Client: The target is the BrnT family toxin from the Rhizobium/Agrobacterium group, with this sequence: MRKHGVGFQTAIRIFENAVLSWVDERAAYGELRHHTIGQIEGVVFLAVIHTDRAGKIRLISARPANRRERKRYDEEIRKRVEP

The starting nanobody is: QVQLQESGGGLVQAGGSLRLSCVASGRSISTLAMVWFRQAPGKERKFVAAILGDETAYAESVKGRFTISRDNAKNTVHLQMNSLKPEDTAVYYCHSNDLTENKPYWGKGTQVTVSS

Folding the sequences together gives this model.
Amino acid sequence: MRKHGVGFQTAIRIFENAVLSWVDERAAYGELRHHTIGQIEGVVFLAVIHTDRAGKIRLISARPANRRERKRYDEEIRKRVEP
Amino acid sequence: QVQLQESGGGLVQAGGSLRLSCVASGRSISTLAMVWFRQAPGKERKFVAAILGDETAYAESVKGRFTISRDNAKNTVHLQMNSLKPEDTAVYYCHSNDLTENKPYWGKGTQVTVSS
Repeated sequence: MRKHGVGFQTAIRIFENAVLSWVDERAAYGELRHHTIGQIEGVVFLAVIHTDRAGKIRLISARPANRRERKRYDEEIRKRVEP
Repeated sequence: QVQLQESGGGLVQAGGSLRLSCVASGRSISTLAMVWFRQAPGKERKFVAAILGDETAYAESVKGRFTISRDNAKNTVHLQMNSLKPEDTAVYYCHSNDLTENKPYWGKGTQVTVSS
């Protein structure tokens, strides 16, 4: 919990707003991992890693989004909300 | 392609309870982030509660009174609303993000009216 990650009660709040998600193709073939980038109140950007295993989602980690991830989010999501 | 249909709204007196349901089709809800929002007349749409896997989150104004849950067998998310107040009057929307297609889905909403 305290190893520089974000608590999952906080991380789930990114779903209050638009998110950008993709599958990590480098992940183990027996378990898909999803990377989801979102923001809380326009200020806190988080990267949340989760799996879909046998129809059950499991949160793996949550951390602040890095510069590349935030840039990708801004480019993809803000384009969707025009006008 | 996900379709969401809300139900369970209505008129209730303050202090009463309602249970909202959101039935999903096209995708199993066990693989989706499911969120309830509400929108009062003349106000912005506001977050109420979310569920992803075993994790839940609530707006501060509803903590202790509202409970989000899911029934995977019926592909349904519920919002149990207890100790209702006139301030809870709003149209309640079910929302999801399809994480594989990066596409948001909204239900049509269900009206909740709490009279004093």

Consultant: All structures and binding outcomes here are computed predictions, and none comes from an assay.

Client: The first trial changes the binder's Thr31 to Leu, in CDR1, numbering straight along the chain. What happens?

Consultant: Predicted affinity is essentially unchanged. Threonine rests against the target's Gly55, in a loop, and leucine does the same, so the larger hydrophobic side chain finds no new partner. The starting design remains the current lead.

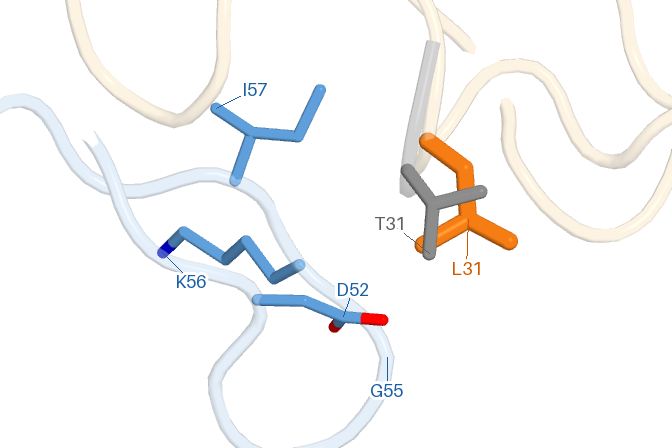
Thr31 to Leu beside the target's Gly55 and Ile57, with the old side chain gray, the new one orange and target residues blue. Only one of the repeated predictions is pictured each time, with dashes for its possible hydrogen bonds; some don't hold up in repeat predictions, and the text doesn't count them.

Client: What about Leu32 to Val in CDR1, Asp54 to Phe in CDR2 and Asn97 to Ile in CDR3, together?

Consultant: The combination is expected to reduce affinity, and no reliable bound structure emerges. In the current lead, Leu32 grazes the target's Ile57, Asp54 forms a salt bridge with its Lys56, and Asn97 lies against its Val19. Phenylalanine cannot make that salt bridge, a plausible cost, but the substitutions cannot be judged separately.

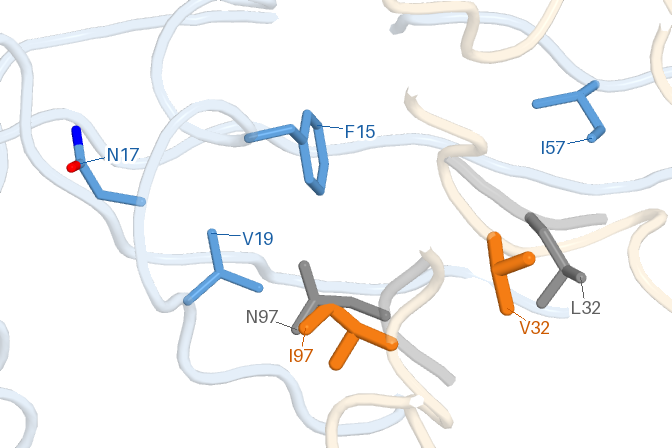
Asn97 to Ile and Leu32 to Val, with the target's Phe15, Asn17, Val19 and Ile57.

Client: And Ala57 to Arg, in CDR2?

Consultant: That is computed to be unfavorable. The alanine's methyl group sits against Ile12 on a target helix, whereas the arginine variant cannot be placed with confidence. A long, charged side chain probably fits poorly there.

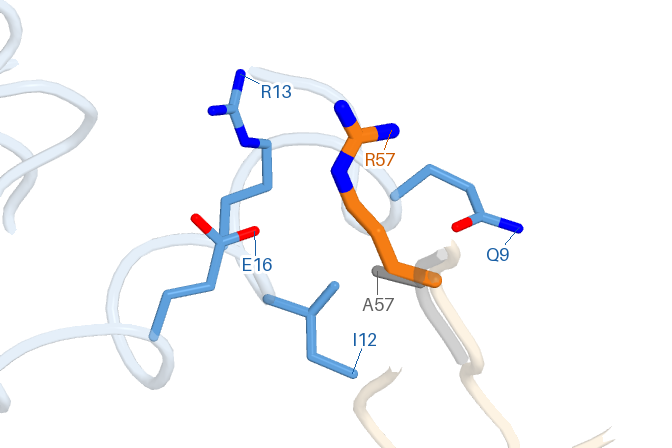
Ala57 to Arg, with the target's Gln9, Ile12, Arg13 and Glu16.

Client: How does Thr31 to Glu fare?

Consultant: The predicted effect is neutral. Glutamate gives up the packing on the target's Gly55 and only brushes its Asp52 and Ile57. Since leucine and glutamate are both tolerated, this position seems to contribute little.

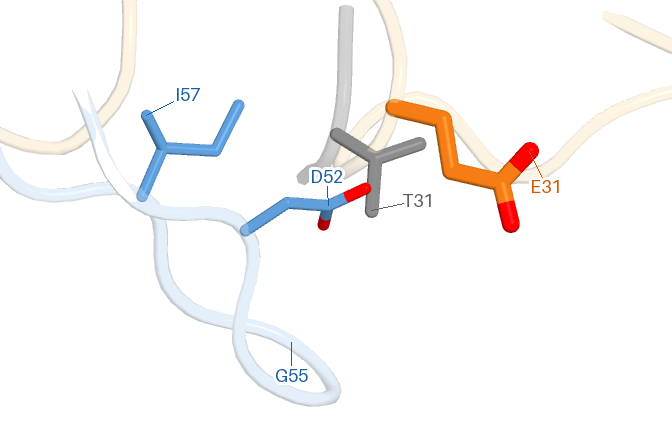
Thr31 to Glu, with the target's Asp52, Gly55 and Ile57.

Client: What does Leu99 to Ile do in CDR3?

Consultant: It leaves predicted affinity about where it was. Leucine lies on Ser21 in a target strand, and isoleucine also reaches the target's Phe15, His34 and His50. The broader contact brings no evident gain, so the substitution is not kept.

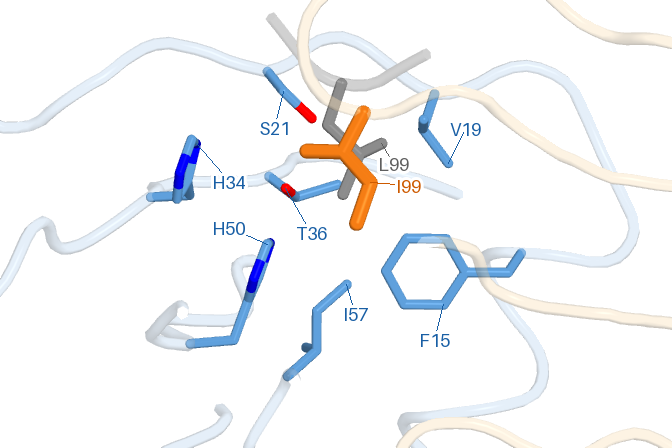
Leu99 to Ile, with the target's Phe15, Ser21, His34 and His50.

Client: And Pro104 to Glu, further along CDR3?

Consultant: Predicted affinity increases, and this becomes the current lead. Proline has no consistent contact with the target, and glutamate merely skims its Ala18. Elsewhere, the binder's Asn97 gains packing on the target's Phe15, while Leu99 leaves Ser21. Replacing a rigid proline may let the loop settle differently, but the direct contact hardly explains the gain.

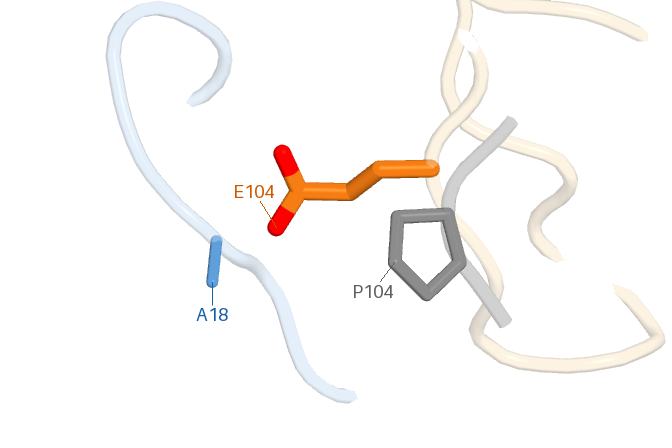
Pro104 to Glu, with the target's Ala18.

Client: With Glu104 in place, what about Leu99 to Phe?

Consultant: The modelled interface is no better or worse. Leucine now sits against the target's Phe15 and His50, and the aromatic ring adds its Ser21 and Ile57. As with isoleucine, touching more of this surface is not enough, and Leu99 stays.

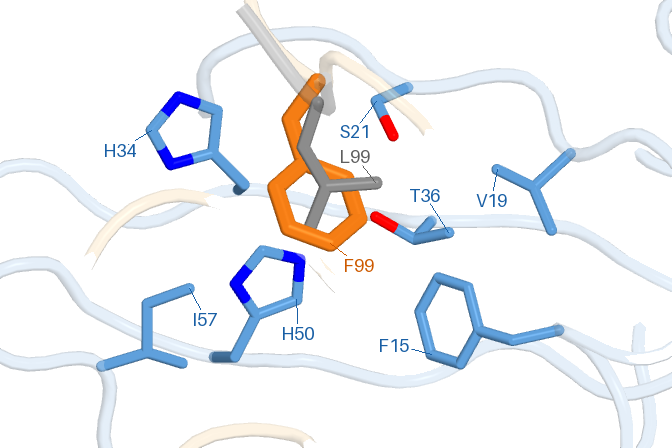
Leu99 to Phe, with the target's Phe15, Ser21, His50 and Ile57.

Client: What comes of Ala57 to Phe?

Consultant: Predicted affinity decreases sharply. Alanine nestles against the target's Gln9 and Ile12, while phenylalanine yields no trustworthy complex. Both a charged and a hydrophobic replacement have now lost ground, which suggests that the obstacle is size.

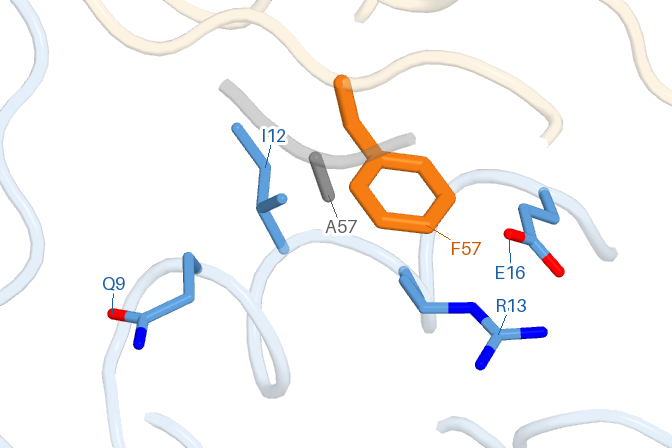
Ala57 to Phe, with the target's Gln9, Ile12, Arg13 and Glu16.

Client: And Glu104 to Gly?

Consultant: The predicted effect is negative. The faint contact with the target's Ala18 disappears, which seems too little to explain the decline. Simply being rid of proline is apparently insufficient, and glutamate may help through its charge or its influence on loop shape.

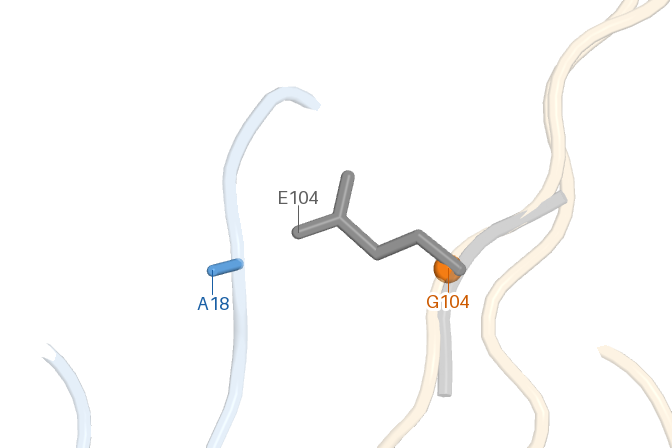
Glu104 to Gly, with the target's Ala18.

Client: How about Thr56 to Pro, in CDR2?

Consultant: The modelled interface deteriorates. Both residues only graze the target's Gln9 and Ile12, but a backbone hydrogen bond between the binder's Ser30 and the target's Ile57 is lost. Proline's constrained backbone may shift CDR2 and disturb the neighboring CDR1.

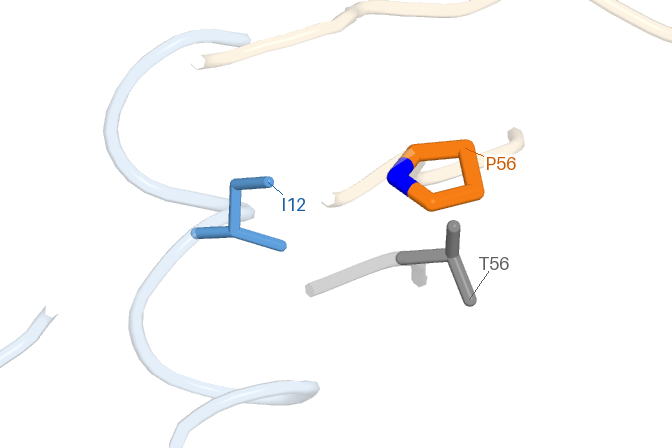
Thr56 to Pro, with the target's Ile12.

Client: What is the result for Asn97 to Leu?

Consultant: It is computed to be strongly unfavorable. Asparagine contacts the target's Phe15 and Val19, and with leucine no dependable binding position is found. Although those neighbors are hydrophobic, the target's backbone runs close by and may call for a partner able to form hydrogen bonds.

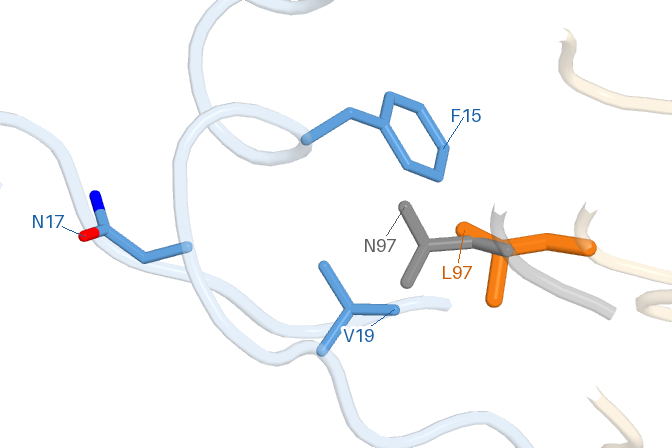
Asn97 to Leu, with the target's Phe15, Asn17 and Val19.

Client: And Glu55 to Met, in CDR2?

Consultant: This is expected to reduce affinity. Glutamate lies across the target's Phe8, Ile12 and Leu59, and methionine loses Ile12. The binder's Asn97 gains a hydrogen bond to the backbone of the target's Asn17, and Leu99 regains Ser21, but Ser30 again loses its backbone bond to the target's Ile57. Those losses may outweigh the gains, even though methionine looks suited to such hydrophobic neighbors.

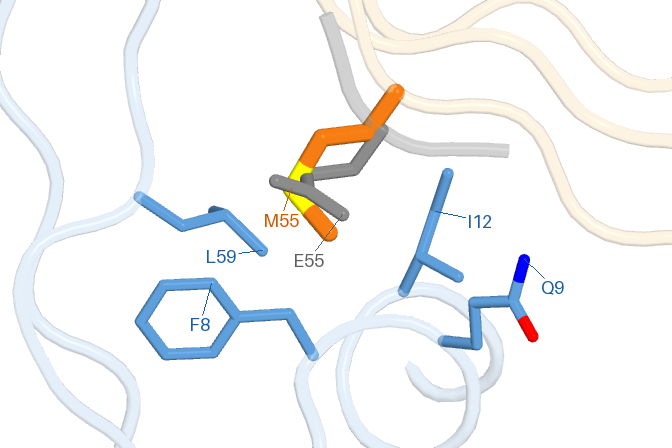
Glu55 to Met, with the target's Phe8, Ile12 and Leu59.

Client: What happens with Leu52 to Thr and Glu55 to Ser in CDR2, plus Leu99 to Ile?

Consultant: The predicted effect is strongly negative, with no credible bound arrangement. In the current lead, Leu52 covers the target's Ile12, Phe15, Ile57 and Leu59, Glu55 adjoins it on Phe8, and Leu99 meets Phe15 and His50. Ile99 was neutral in an earlier background, so the smaller polar residues may be leaving that hydrophobic patch poorly covered, though neither is tested alone.

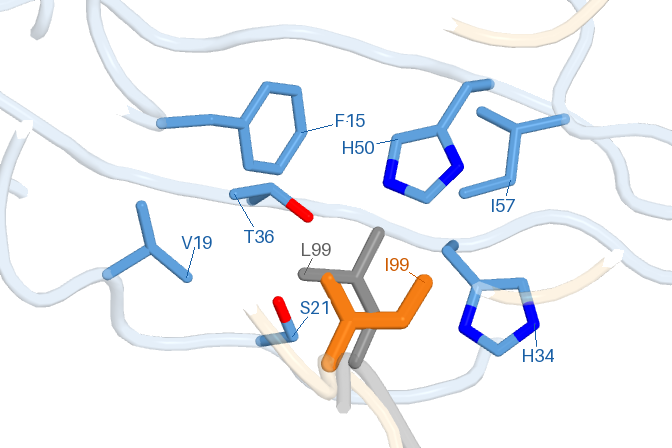
Leu99 to Ile, with the target's Phe15, Ser21, His50 and Ile57.

Client: What about Leu52 to Val, Asn97 to Arg and Leu99 to Pro together?

Consultant: Predicted affinity increases greatly, and all three carry forward in the current lead. Val52 keeps leucine's packing on the target's Ile12, Phe15 and Ile57 but gives up Leu59. Arg97 retains asparagine's contacts with Phe15 and Val19, adds Asn17, and hydrogen-bonds to the target's backbone at Phe15, Glu16 and Asn17. Pro99 still meets Phe15 and His50, adds the target's Ile57, and makes a backbone hydrogen bond to its Ser21.

Elsewhere, the binder's Ser30, Ala57 and Thr100 gain packing on the target's Lys56, Arg13 and His34, respectively. Its Glu55 loses Leu59, and its Asn102 loses a hydrogen bond to the Ser21 backbone. Arginine suits the exposed carbonyls at the end of a helix, and proline may steady CDR3, but no single substitution can be credited.

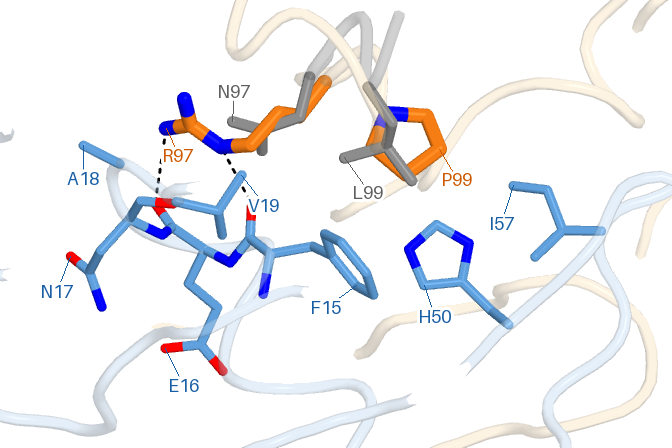
Leu99 to Pro and Asn97 to Arg, with the target's Phe15, Glu16, Asn17, Val19, His50 and Ile57.

Client: From there, how does Thr100 to Ser fare in CDR3?

Consultant: It is computed to be unfavorable. Both side chains lie against the target's His34, so the contacts offer no clear reason. Threonine's extra methyl group may improve the fit or restrain the loop.

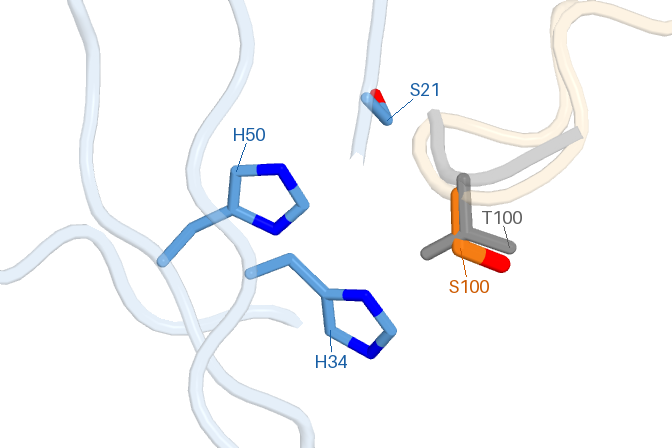
Thr100 to Ser, with the target's Ser21, His34 and His50.

Client: And Ala57 to Asn?

Consultant: Predicted affinity decreases steeply. Alanine now fits against the target's Ile12 and Arg13, and the asparagine variant has no convincing placement. Together with arginine and phenylalanine, this suggests that even modest extra bulk crowds the helix.

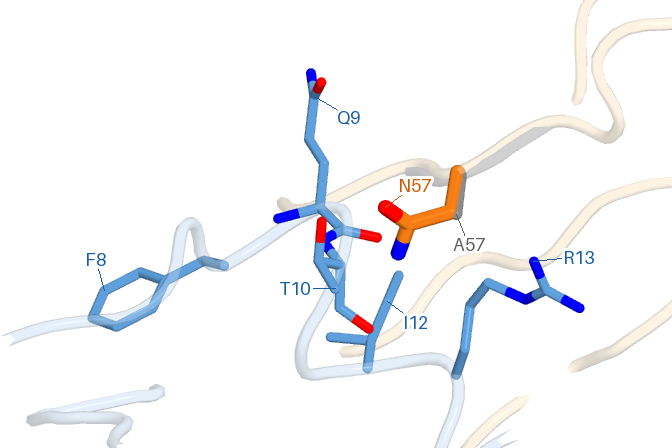
Ala57 to Asn, laid onto the earlier design's pose, with the target's Gln9, Ile12 and Arg13.

Client: What about Val52 to Ile and Gly53 to Tyr in CDR2, with Asn102 to Gln in CDR3?

Consultant: The set is expected to reduce affinity greatly, and its binding position is unresolved. In the current lead, Val52 sits on the hydrophobic patch and Gly53 skims the target's Lys56 and Ile57. Asn102 packs against the target's Ala18 and Val19, hydrogen-bonding to the latter's backbone. Each replacement is larger, so crowding is plausible, but the cause cannot be isolated.

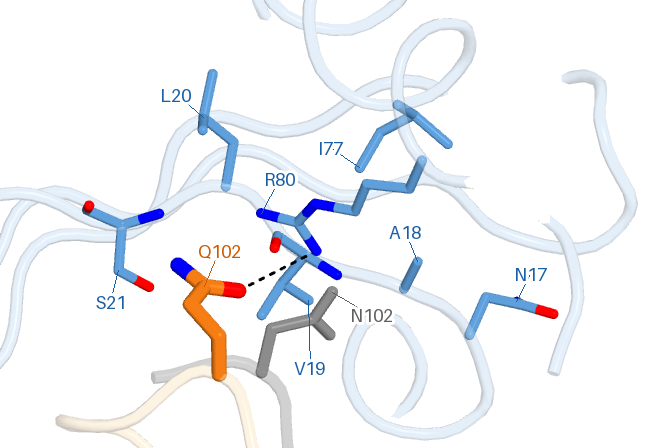
Asn102 to Gln, with the target's Ala18, Val19, Leu20 and Ser21.

Client: Which design is best overall?

Consultant: The one combining Leu52 to Val, Asn97 to Arg, Leu99 to Pro and Pro104 to Glu. Its predicted affinity is far above the starting design's, although confidence in the modelled interface is only moderate.

Its sequence is: QVQLQESGGGLVQAGGSLRLSCVASGRSISTLAMVWFRQAPGKERKFVAAIVGDETAYAESVKGRFTISRDNAKNTVHLQMNSLKPEDTAVYYCHSRDPTENKEYWGKGTQVTVSS

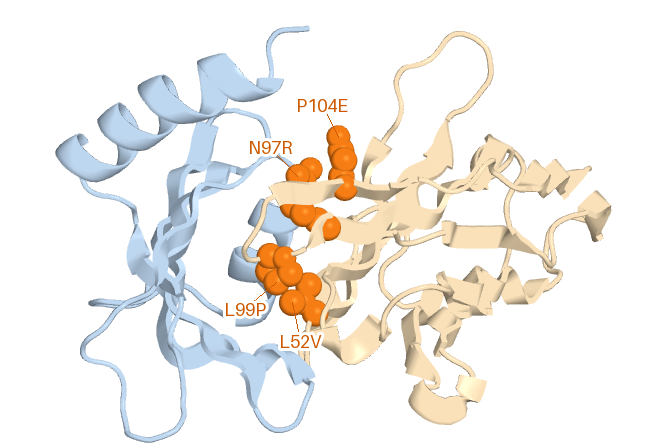
The whole final complex, with the target pale blue, the binder pale orange and the side chains that differ from the start as orange spheres.

Client: So what does this target want from a binder?

Consultant: The predictions favor compact hydrophobic residues over the target's Ile12, Phe15 and Ile57, supplied by the binder's Ala33, Val52 and Pro99, with a small Ala57 against the helix. They favor a hydrogen-bond donor at binder position 97, where arginine reaches the target's backbone from Phe15 to Asn17.

Around that core, the binder's Ser30, Pro99 and Asn102 bond to the target's strands and loops, Asp54 pairs with its Lys56, and framework Phe37 and Phe47 lie against its Glu16. Glutamate is preferred at binder positions 55 and 104, and threonine at 56 and 100, while position 31 appears permissive.

The predictions argue against bulk at binder position 57, leucine at 97, proline at 56, and shrinking both 52 and 55 to polar residues. They favor preserving the backbone hydrogen bonds and close fit over simply touching more of the target.